Biochemist: The target is a type II toxin-antitoxin system RelE/ParE family toxin from an unclassified Campylobacter: MRKITYNSRFESEILGIVEFIARRDGFARAEKLYNEIYAKIAKIPYMPFAYRLDPMANDKNTRDLIYKGFVVPFYISSDKIEILGIYKANLWSGGQNYDMP

The starting nanobody, numbered sequentially like the toxin, is: EVKLVESGGGLVQPGGSLRLSCAASGSISITGIMGWYRQTPGKQRDLVADITSRDDTNYGDSVKGRFTISRDNTKNTVYLQMNSLKPEDTAVYYCYGLILKSGGYWGQGTQVTVSS

A model of the two together, with the target as the first chain:
């Protein structure tokens, strides 16, 4: 199976999301979401091409994991899955990240 | 097994000071938000202070101006400086923190007692 790698953009973005939720809903809620997202990412290599094409990307190897309104774009290469970022599609105004490889 | 390790609790007179410390076991760096809750018997945990990965700080209303949270990257440790302590600050203080690619963690709790 392809190995998962994480772009530094994803790392910055997931920390921002979890920190926002920790302050709004408490750390226990933020911790749960953090673990759930990583668990969903861990399943991507089983069937990476079964995920939807990223509508913002211009290639067939960029796909989205969608979970609880979060979008996690990733890139499929011959030997790797690169996690590109994470954002909330309907609540992430002005801060949405569109810089995908 | 990764755990957060707390130190610095104890007994202090009103008006005194204590400094709590929190670090991950095995000298692992805490990379996300971390902070402190406190709990008195029969009550829910209350936020005391937190600090984000970008050093943005937040405090509970009852401790603003008396407590300071800070991060020392050279020691991979987060501190809670507690000044002007009052009897109502008596509680078990729990550290919590987020470690990137690992998860969220809680400390075992450390007792702070301010005798009146």
């Amino acid at each position: 199976m392809r190995k998962i790698t994480y772009n530094s953009r994803f790392e910055s973005e997931i920390l921002g999301i979890v920190e926002f939720i920790a302050r709004r809903d408490g750390f226990a809620r933020a911790e749960k979401l953090y673990n759930e997202i990583y668990a969903k990412i861990a399943k991507i290599p089983y069937m990476p091409f079964a995920y939807r094409l990223d509508p913002m990307a211009n290639d067939k190897n960029t796909r989205d994991l969608i979970y609880k309104g979060f979008v996690v774009p990733f890139y499929i290469s011959s030997d790797k899955i690169e996690i590109l970022g994470i954002y909330k599609a309907n609540l992430w105004s002005g801060g949405q990240n569109y810089d995908m490889p | 097994e990764v755990k957060l390790v707390e130190s610095g609790g104890g007994l202090v007179q009103p008006g005194g000071s204590l400094r709590l410390s929190c670090a991950a076991s095995g000298s692992i760096s805490i990379t996300g938000i971390m902070g402190w809750y406190r709990q008195t018997p029969g009550k829910q945990r209350d936020l005391v202070a937190d600090i984000t990965s970008r050093d943005d700080t937040n405090y509970g209303d009852s401790v603003k101006g008396r407590f300071t949270i800070s991060r020392d990257n050279t020691k991979n440790t987060v501190y809670l400086q507690m000044n002007s302590l009052k009897p109502e600050d008596t509680a078990v203080y729990y550290c919590y923190g987020l470690i990137l690619k690992s998860g969220g963690y809680w400390g075992q709790g450390t007792q702070v007692t301010v005798s009146s």

Structural biologist: All structures and binding effects here are model predictions, not experimental findings.

Biochemist: The first step changes the nanobody's asparagine 58 to tyrosine in CDR2, and glycine 97 to glutamine and glycine 104 to serine in CDR3. Asn58 rests against toxin Arg23, both glycines graze toxin Phe27, and Gly104 also grazes toxin Glu31. What happens to binding?

Structural biologist: Predicted binding is reduced, so the starting design remains the current lead. Ser104 hydrogen-bonds to Glu31, but Tyr58 only brushes Arg23, and nanobody Ile33 and Leu100 lose packing. Replacing the glycines may disturb the loop.

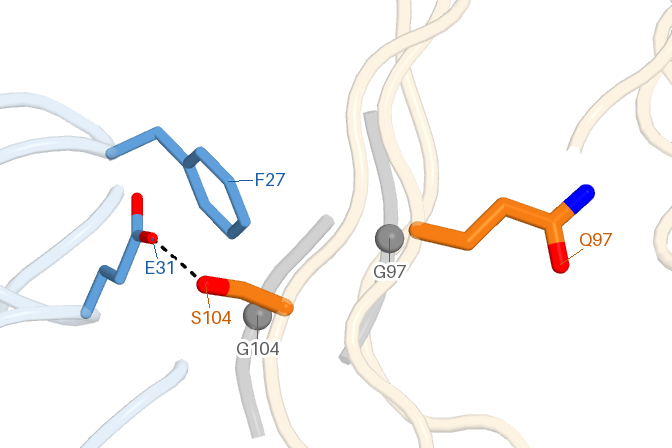
Glycine 104 to serine and glycine 97 to glutamine near toxin Phe27 and Glu31, with old side chains gray, new ones orange and toxin residues blue. Each close-up shows one of several predicted models, with close polar atoms joined by dashes; some don't hold up in repeat predictions, and the text doesn't count them.

Biochemist: Tyr96 in CDR3 lies against toxin Phe27. Does tyrosine 96 to phenylalanine gain affinity?

Structural biologist: Yes, predicted affinity improves, and this becomes the current lead. The ring contact persists, so the hydroxyl is probably a burden in hydrophobic surroundings.

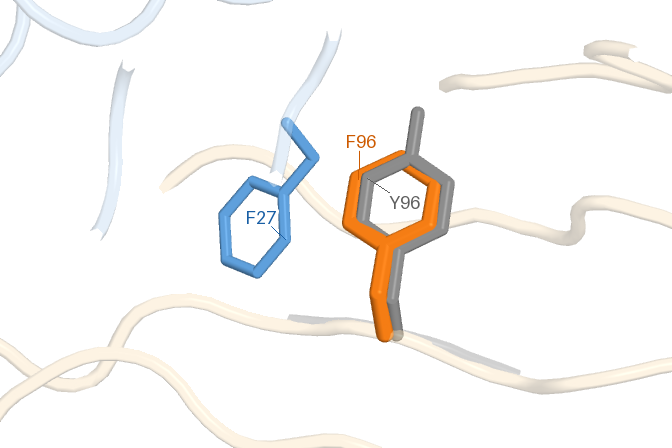
Tyrosine 96 to phenylalanine beside toxin Phe27.

Biochemist: Next come aspartate 50 to lysine in CDR2 and serine 102 to isoleucine in CDR3. Asp50 forms a salt bridge with toxin Arg23, and Ser102 skims toxin Tyr34. An improvement?

Structural biologist: No, a large predicted setback, with no reliable binding arrangement. Lysine facing arginine plausibly turns attraction into repulsion, though Ile102 may contribute.

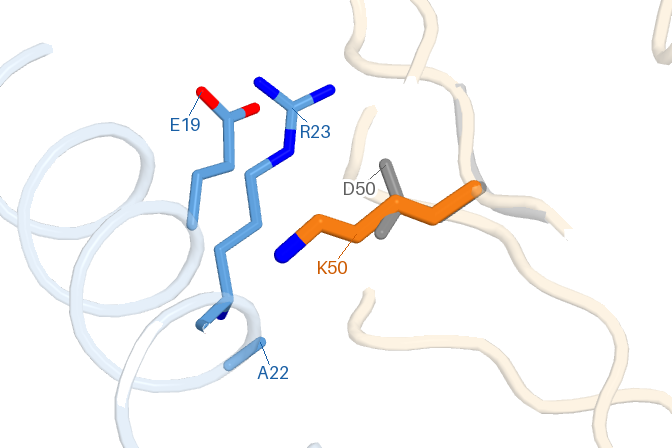
Aspartate 50 to lysine, overlaid on the earlier pose, with toxin Glu19, Ala22 and Arg23.

Biochemist: Consider isoleucine 99 to methionine, leucine 100 to asparagine and glycine 103 to asparagine, all in CDR3. Leu100 contacts toxin Glu11 and Leu15. The others graze toxin Tyr34, and Gly103 also toxin Asn35. How would you classify this variant?

Structural biologist: Affinity-reducing, as modelled. Met99 makes a backbone hydrogen bond to Tyr34 and Asn103 meets Asn35, while Asn100 gives up leucine's packing. The contacts don't single out a cause.

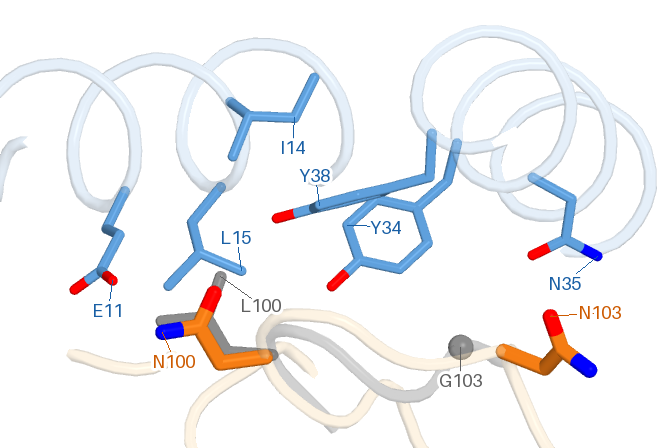
Leucine 100 to asparagine and glycine 103 to asparagine, with toxin Glu11, Leu15, Tyr34 and Asn35.

Biochemist: In CDR2, Ser53 hydrogen-bonds to toxin Glu19, while Phe96 sits against toxin Phe27. What is the effect of serine 53 to histidine with phenylalanine 96 to proline?

Structural biologist: Detrimental, by prediction. His53 keeps the hydrogen bonds and Pro96 still reaches Phe27. I suspect proline, which lacks the aromatic face and constrains the backbone.

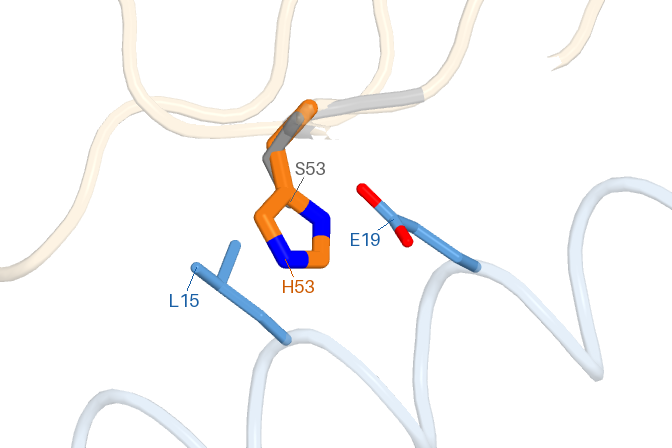
Serine 53 to histidine near toxin Leu15 and Glu19.

Biochemist: Take isoleucine 33 to leucine in CDR1, with phenylalanine 96 to tyrosine and leucine 98 to phenylalanine in CDR3. All three touch toxin Phe27. Ile33 also meets the toxin's Glu19 and Ala22, and Leu98 its Val18 and Tyr34. How does binding respond?

Structural biologist: Predicted binding falls sharply. Phe98 reaches further, to toxin Ala30 and Glu31, but Leu33 loses Ala22 and Phe27, and nanobody Lys101 loses its backbone bond to Tyr34. Restoring Tyr96 also undoes the earlier gain, so Phe98 cannot be judged separately.

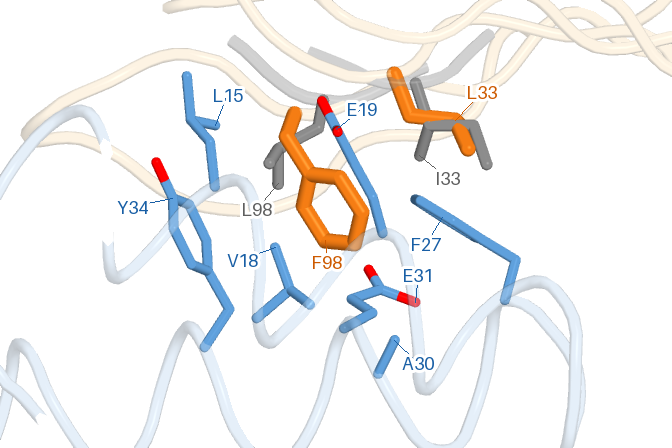
Leucine 98 to phenylalanine and isoleucine 33 to leucine, with toxin Val18, Glu19, Phe27 and Tyr34.

Biochemist: Does threonine 57 to tyrosine with phenylalanine 96 to tryptophan raise affinity? Thr57 in CDR2 skims toxin Arg23, and Phe96 contacts toxin Phe27.

Structural biologist: No, computed affinity drops greatly. The contacts look unchanged and don't explain it, although tryptophan may be too bulky here.

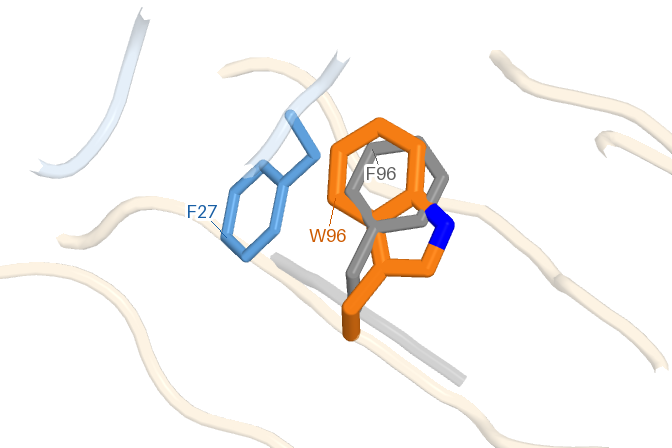
Phenylalanine 96 to tryptophan beside toxin Phe27.

Biochemist: Gly32 in CDR1 lightly touches toxin Leu15 and Glu19. Does glycine 32 to threonine improve on the current lead?

Structural biologist: No, it is predicted to be far worse. Thr32 settles against Leu15, but neighbouring Ile33 loses toxin Phe27. The loop probably needs glycine's small size or backbone freedom.

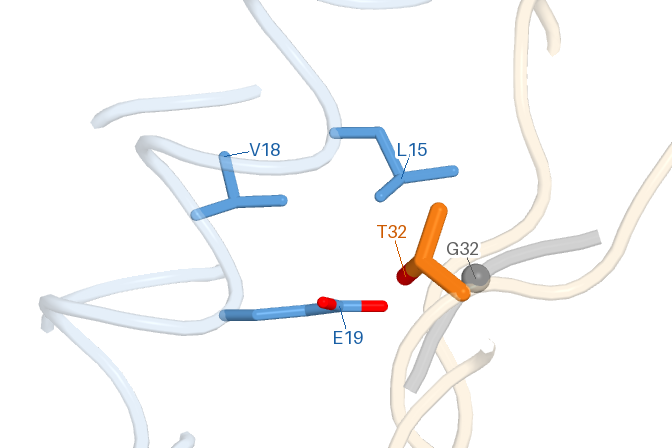
Glycine 32 to threonine near toxin Leu15, Val18 and Glu19.

Biochemist: How would you class serine 53 to glutamine alone, given serine's hydrogen bonds to toxin Glu19?

Structural biologist: Neutral in the prediction, so we keep the current lead. Gln53 has no stable toxin contact, which suggests those bonds add little net benefit.

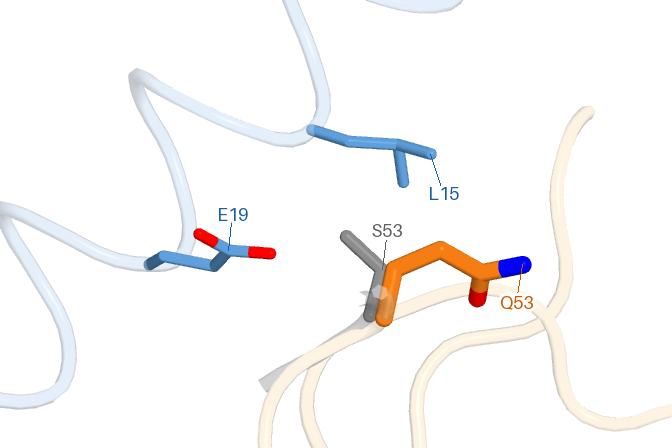
Serine 53 to glutamine near toxin Leu15 and Glu19.

Biochemist: Now arginine 54 to leucine, phenylalanine 96 to leucine and leucine 98 to asparagine. Arg54 in CDR2 has no lasting contact. The others share toxin Phe27, and Leu98 also meets toxin Val18 and Tyr34. What is the effect?

Structural biologist: Strongly detrimental as computed, and the nanobody cannot be placed with confidence. Removing a ring and putting a polar amide into the hydrophobic centre probably undermines it, though neither change is isolated.

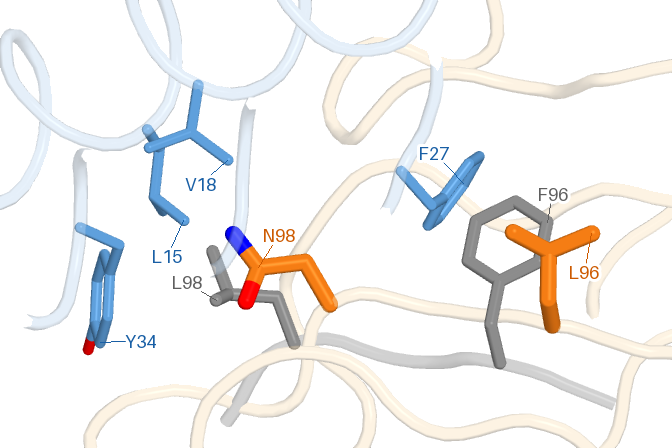
Leucine 98 to asparagine and phenylalanine 96 to leucine, with toxin Leu15, Val18, Phe27 and Tyr34.

Biochemist: What follows from threonine 31 to aspartate with leucine 100 to threonine? Thr31 in CDR1 grazes toxin Leu15, while Leu100 lies against toxin Glu11 and Leu15.

Structural biologist: Predicted binding is essentially unaltered, and the current lead stays. Asp31 remains peripheral, Thr100 only brushes Leu15 and toxin Tyr34, and nanobody Lys101 loses toxin Tyr6. Leucine's packing seems dispensable, unless the mutations offset each other.

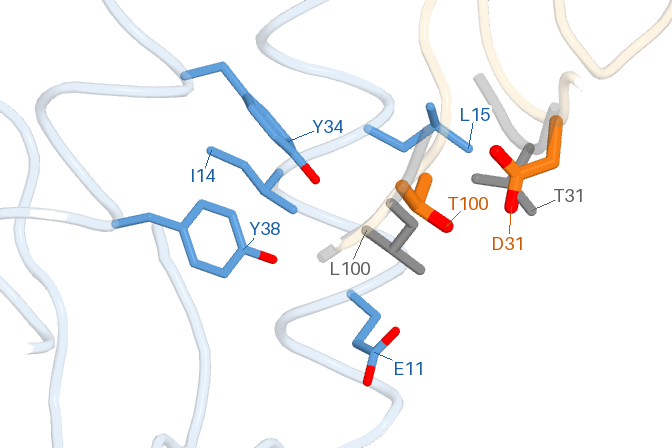
Leucine 100 to threonine and threonine 31 to aspartate, with toxin Glu11, Leu15 and Tyr34.

Biochemist: Next are arginine 54 to lysine, leucine 98 to phenylalanine and lysine 101 to tyrosine. Arg54 has no regular partner, and Leu98 meets toxin Val18, Phe27 and Tyr34. Lys101 in CDR3 touches the toxin's Tyr6, salt-bridges its Glu11 and bonds through the backbone to Tyr34. Is affinity gained?

Structural biologist: Yes, predicted affinity improves, and all three enter the current lead. Lys54 stays clear, while Phe98 adds toxin Leu15. Tyr101 hydrogen-bonds to Glu11, keeps Tyr6 and the backbone bond, and adds toxin Phe10 and Tyr38. The rings probably fill this surface better, but the step doesn't apportion credit.

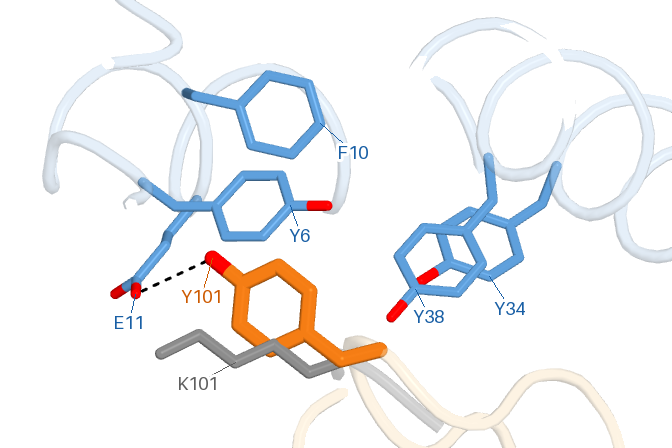
Lysine 101 to tyrosine among toxin Tyr6, Phe10, Glu11, Tyr34 and Tyr38.

Biochemist: Are aspartate 56 to valine, serine 102 to threonine and glycine 104 to asparagine an improvement? Asp56 in CDR2 holds toxin Arg23 by a salt bridge and a backbone hydrogen bond. Ser102 skims toxin Tyr34, and Gly104 toxin Phe27 and Glu31.

Structural biologist: No, a major predicted step backward, without a trustworthy complex. Valine cannot pair with arginine's charge, and asparagine may strain CDR3. Either could matter.

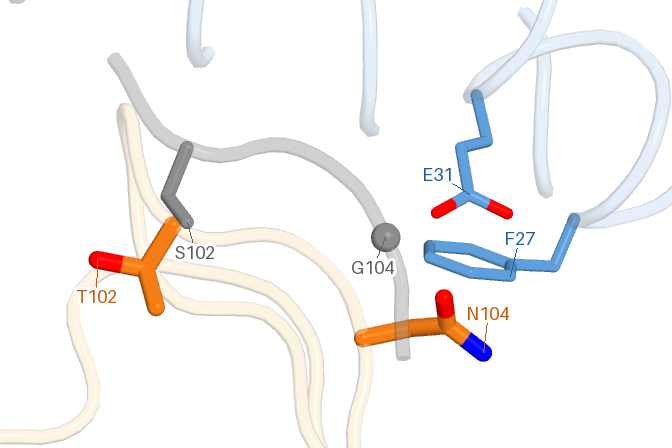
Glycine 104 to asparagine and serine 102 to threonine, with toxin Phe27 and Glu31.

Biochemist: Classify threonine 31 to asparagine, leucine 100 to tryptophan and glycine 104 to asparagine. On the toxin, Thr31 grazes Leu15, Leu100 contacts Glu11, and Gly104 skims Phe27 and Glu31.

Structural biologist: Strongly affinity-reducing in the model, again with uncertain placement. Tryptophan may crowd the toxin's helix, and Asn104 is a recurring suspect.

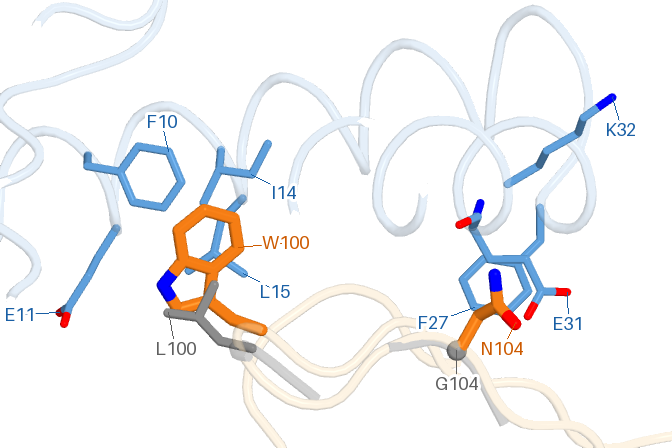
Leucine 100 to tryptophan and glycine 104 to asparagine, overlaid on the earlier pose, with toxin Glu11, Leu15, Phe27 and Glu31.

Biochemist: And isoleucine 33 to valine with glycine 104 to asparagine? Ile33 touches toxin Glu19 and Phe27, while Gly104 grazes Phe27 and toxin Glu31.

Structural biologist: The predicted effect is severely detrimental. Val33 keeps both partners, and Asn104 hydrogen-bonds to Phe27's backbone and presses against Glu31. However, the nanobody's framework Trp106 loses its bond to Glu31, and its Asp50 and Tyr101 lose some packing. A side chain at 104 may displace better interactions, though valine could share the blame.

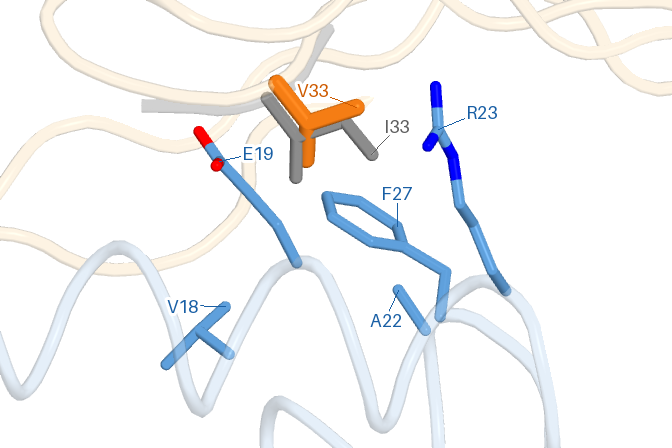
Isoleucine 33 to valine near toxin Val18, Glu19, Ala22 and Phe27.

Biochemist: Thr31 just reaches toxin Leu15, and Tyr105 in CDR3 skims toxin Phe27 and Glu31. What do threonine 31 to valine and tyrosine 105 to phenylalanine do?

Structural biologist: They enhance predicted binding, and both join the current lead. Neither gains contacts itself. Instead, nanobody Ile30 meets toxin Glu11 and Leu100 adds toxin Ile14 and Tyr34, although Tyr101 loses toxin Phe10. The benefit may come indirectly, from the loops settling differently.

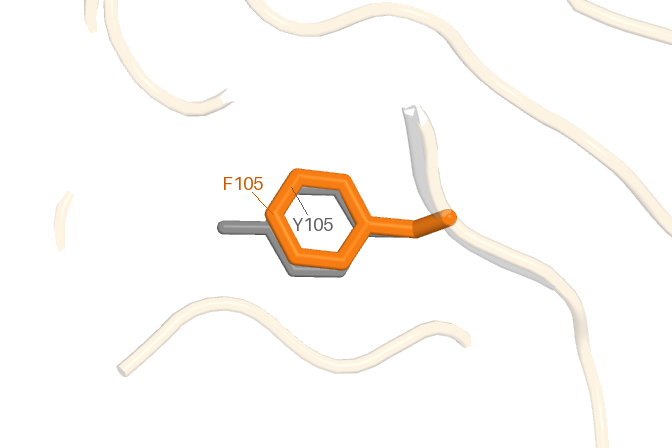
Tyrosine 105 to phenylalanine, with no toxin residue close enough to draw.

Biochemist: Tyr101 lies against toxin Tyr6, Glu11 and Tyr38, and hydrogen-bonds to Glu11 and toxin Tyr34. Does tyrosine 101 to lysine gain affinity?

Structural biologist: No, predicted affinity falls steeply. Lysine restores the Glu11 salt bridge and keeps the backbone bond, but loses the aromatic packing, and Ile30 and Leu100 lose their new contacts. This isolated mutation suggests the ring is worth more than the charge.

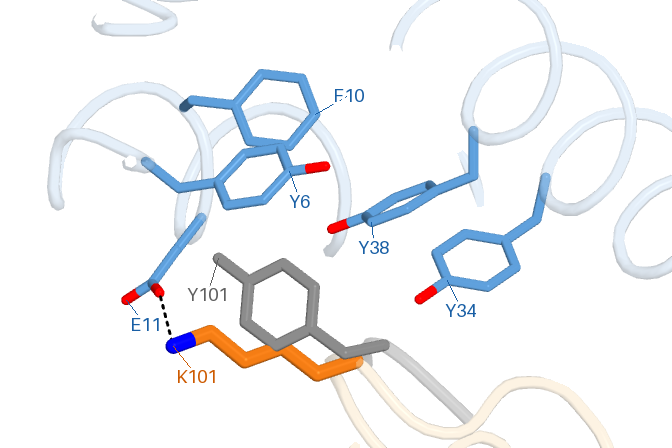
Tyrosine 101 to lysine among toxin Tyr6, Phe10, Glu11, Tyr34 and Tyr38.

Biochemist: Which design is best overall?

Structural biologist: The one carrying Val31, Lys54, Phe96, Phe98, Tyr101 and Phe105. It has a confidently modelled interface and is predicted to bind far better than the start: EVKLVESGGGLVQPGGSLRLSCAASGSISIVGIMGWYRQTPGKQRDLVADITSKDDTNYGDSVKGRFTISRDNTKNTVYLQMNSLKPEDTAVYYCFGFILYSGGFWGQGTQVTVSS

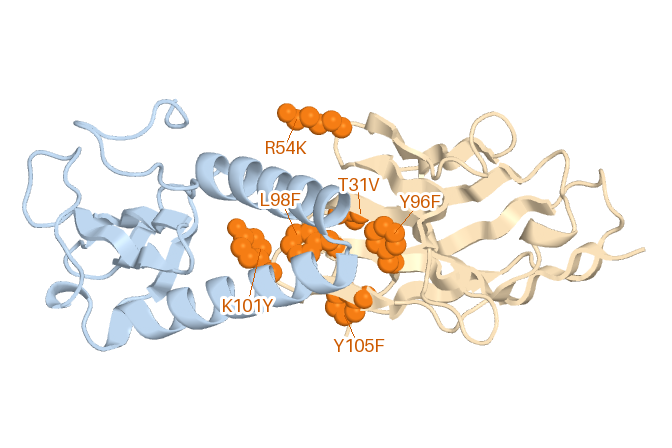
The final complex, with the toxin pale blue, the nanobody pale orange and side chains that differ from the start as orange spheres.

Biochemist: So what does this toxin want from a binder?

Structural biologist: The predictions favor hydrophobic side chains around toxin Phe27, supplied by nanobody Ile33, Tyr37, Phe96, Phe98 and Trp106, with Phe98 also spanning toxin Leu15, Val18 and Tyr34. They favor tyrosine at 101, to meet the toxin's Tyr6 and Tyr38 while bonding to its Glu11, and aspartates at 50 and 56 for its Arg23. Nanobody positions 31 and 53 seem more tolerant.

They argue against threonine at 32, tyrosine at 96 and lysine at 101. Less certainly, since these mutations come in combination, avoid replacing Gly104 or either aspartate, putting tryptophan at 96 or 100, or making 98 polar. An extra contact is a poor bargain if it unsettles its neighbours.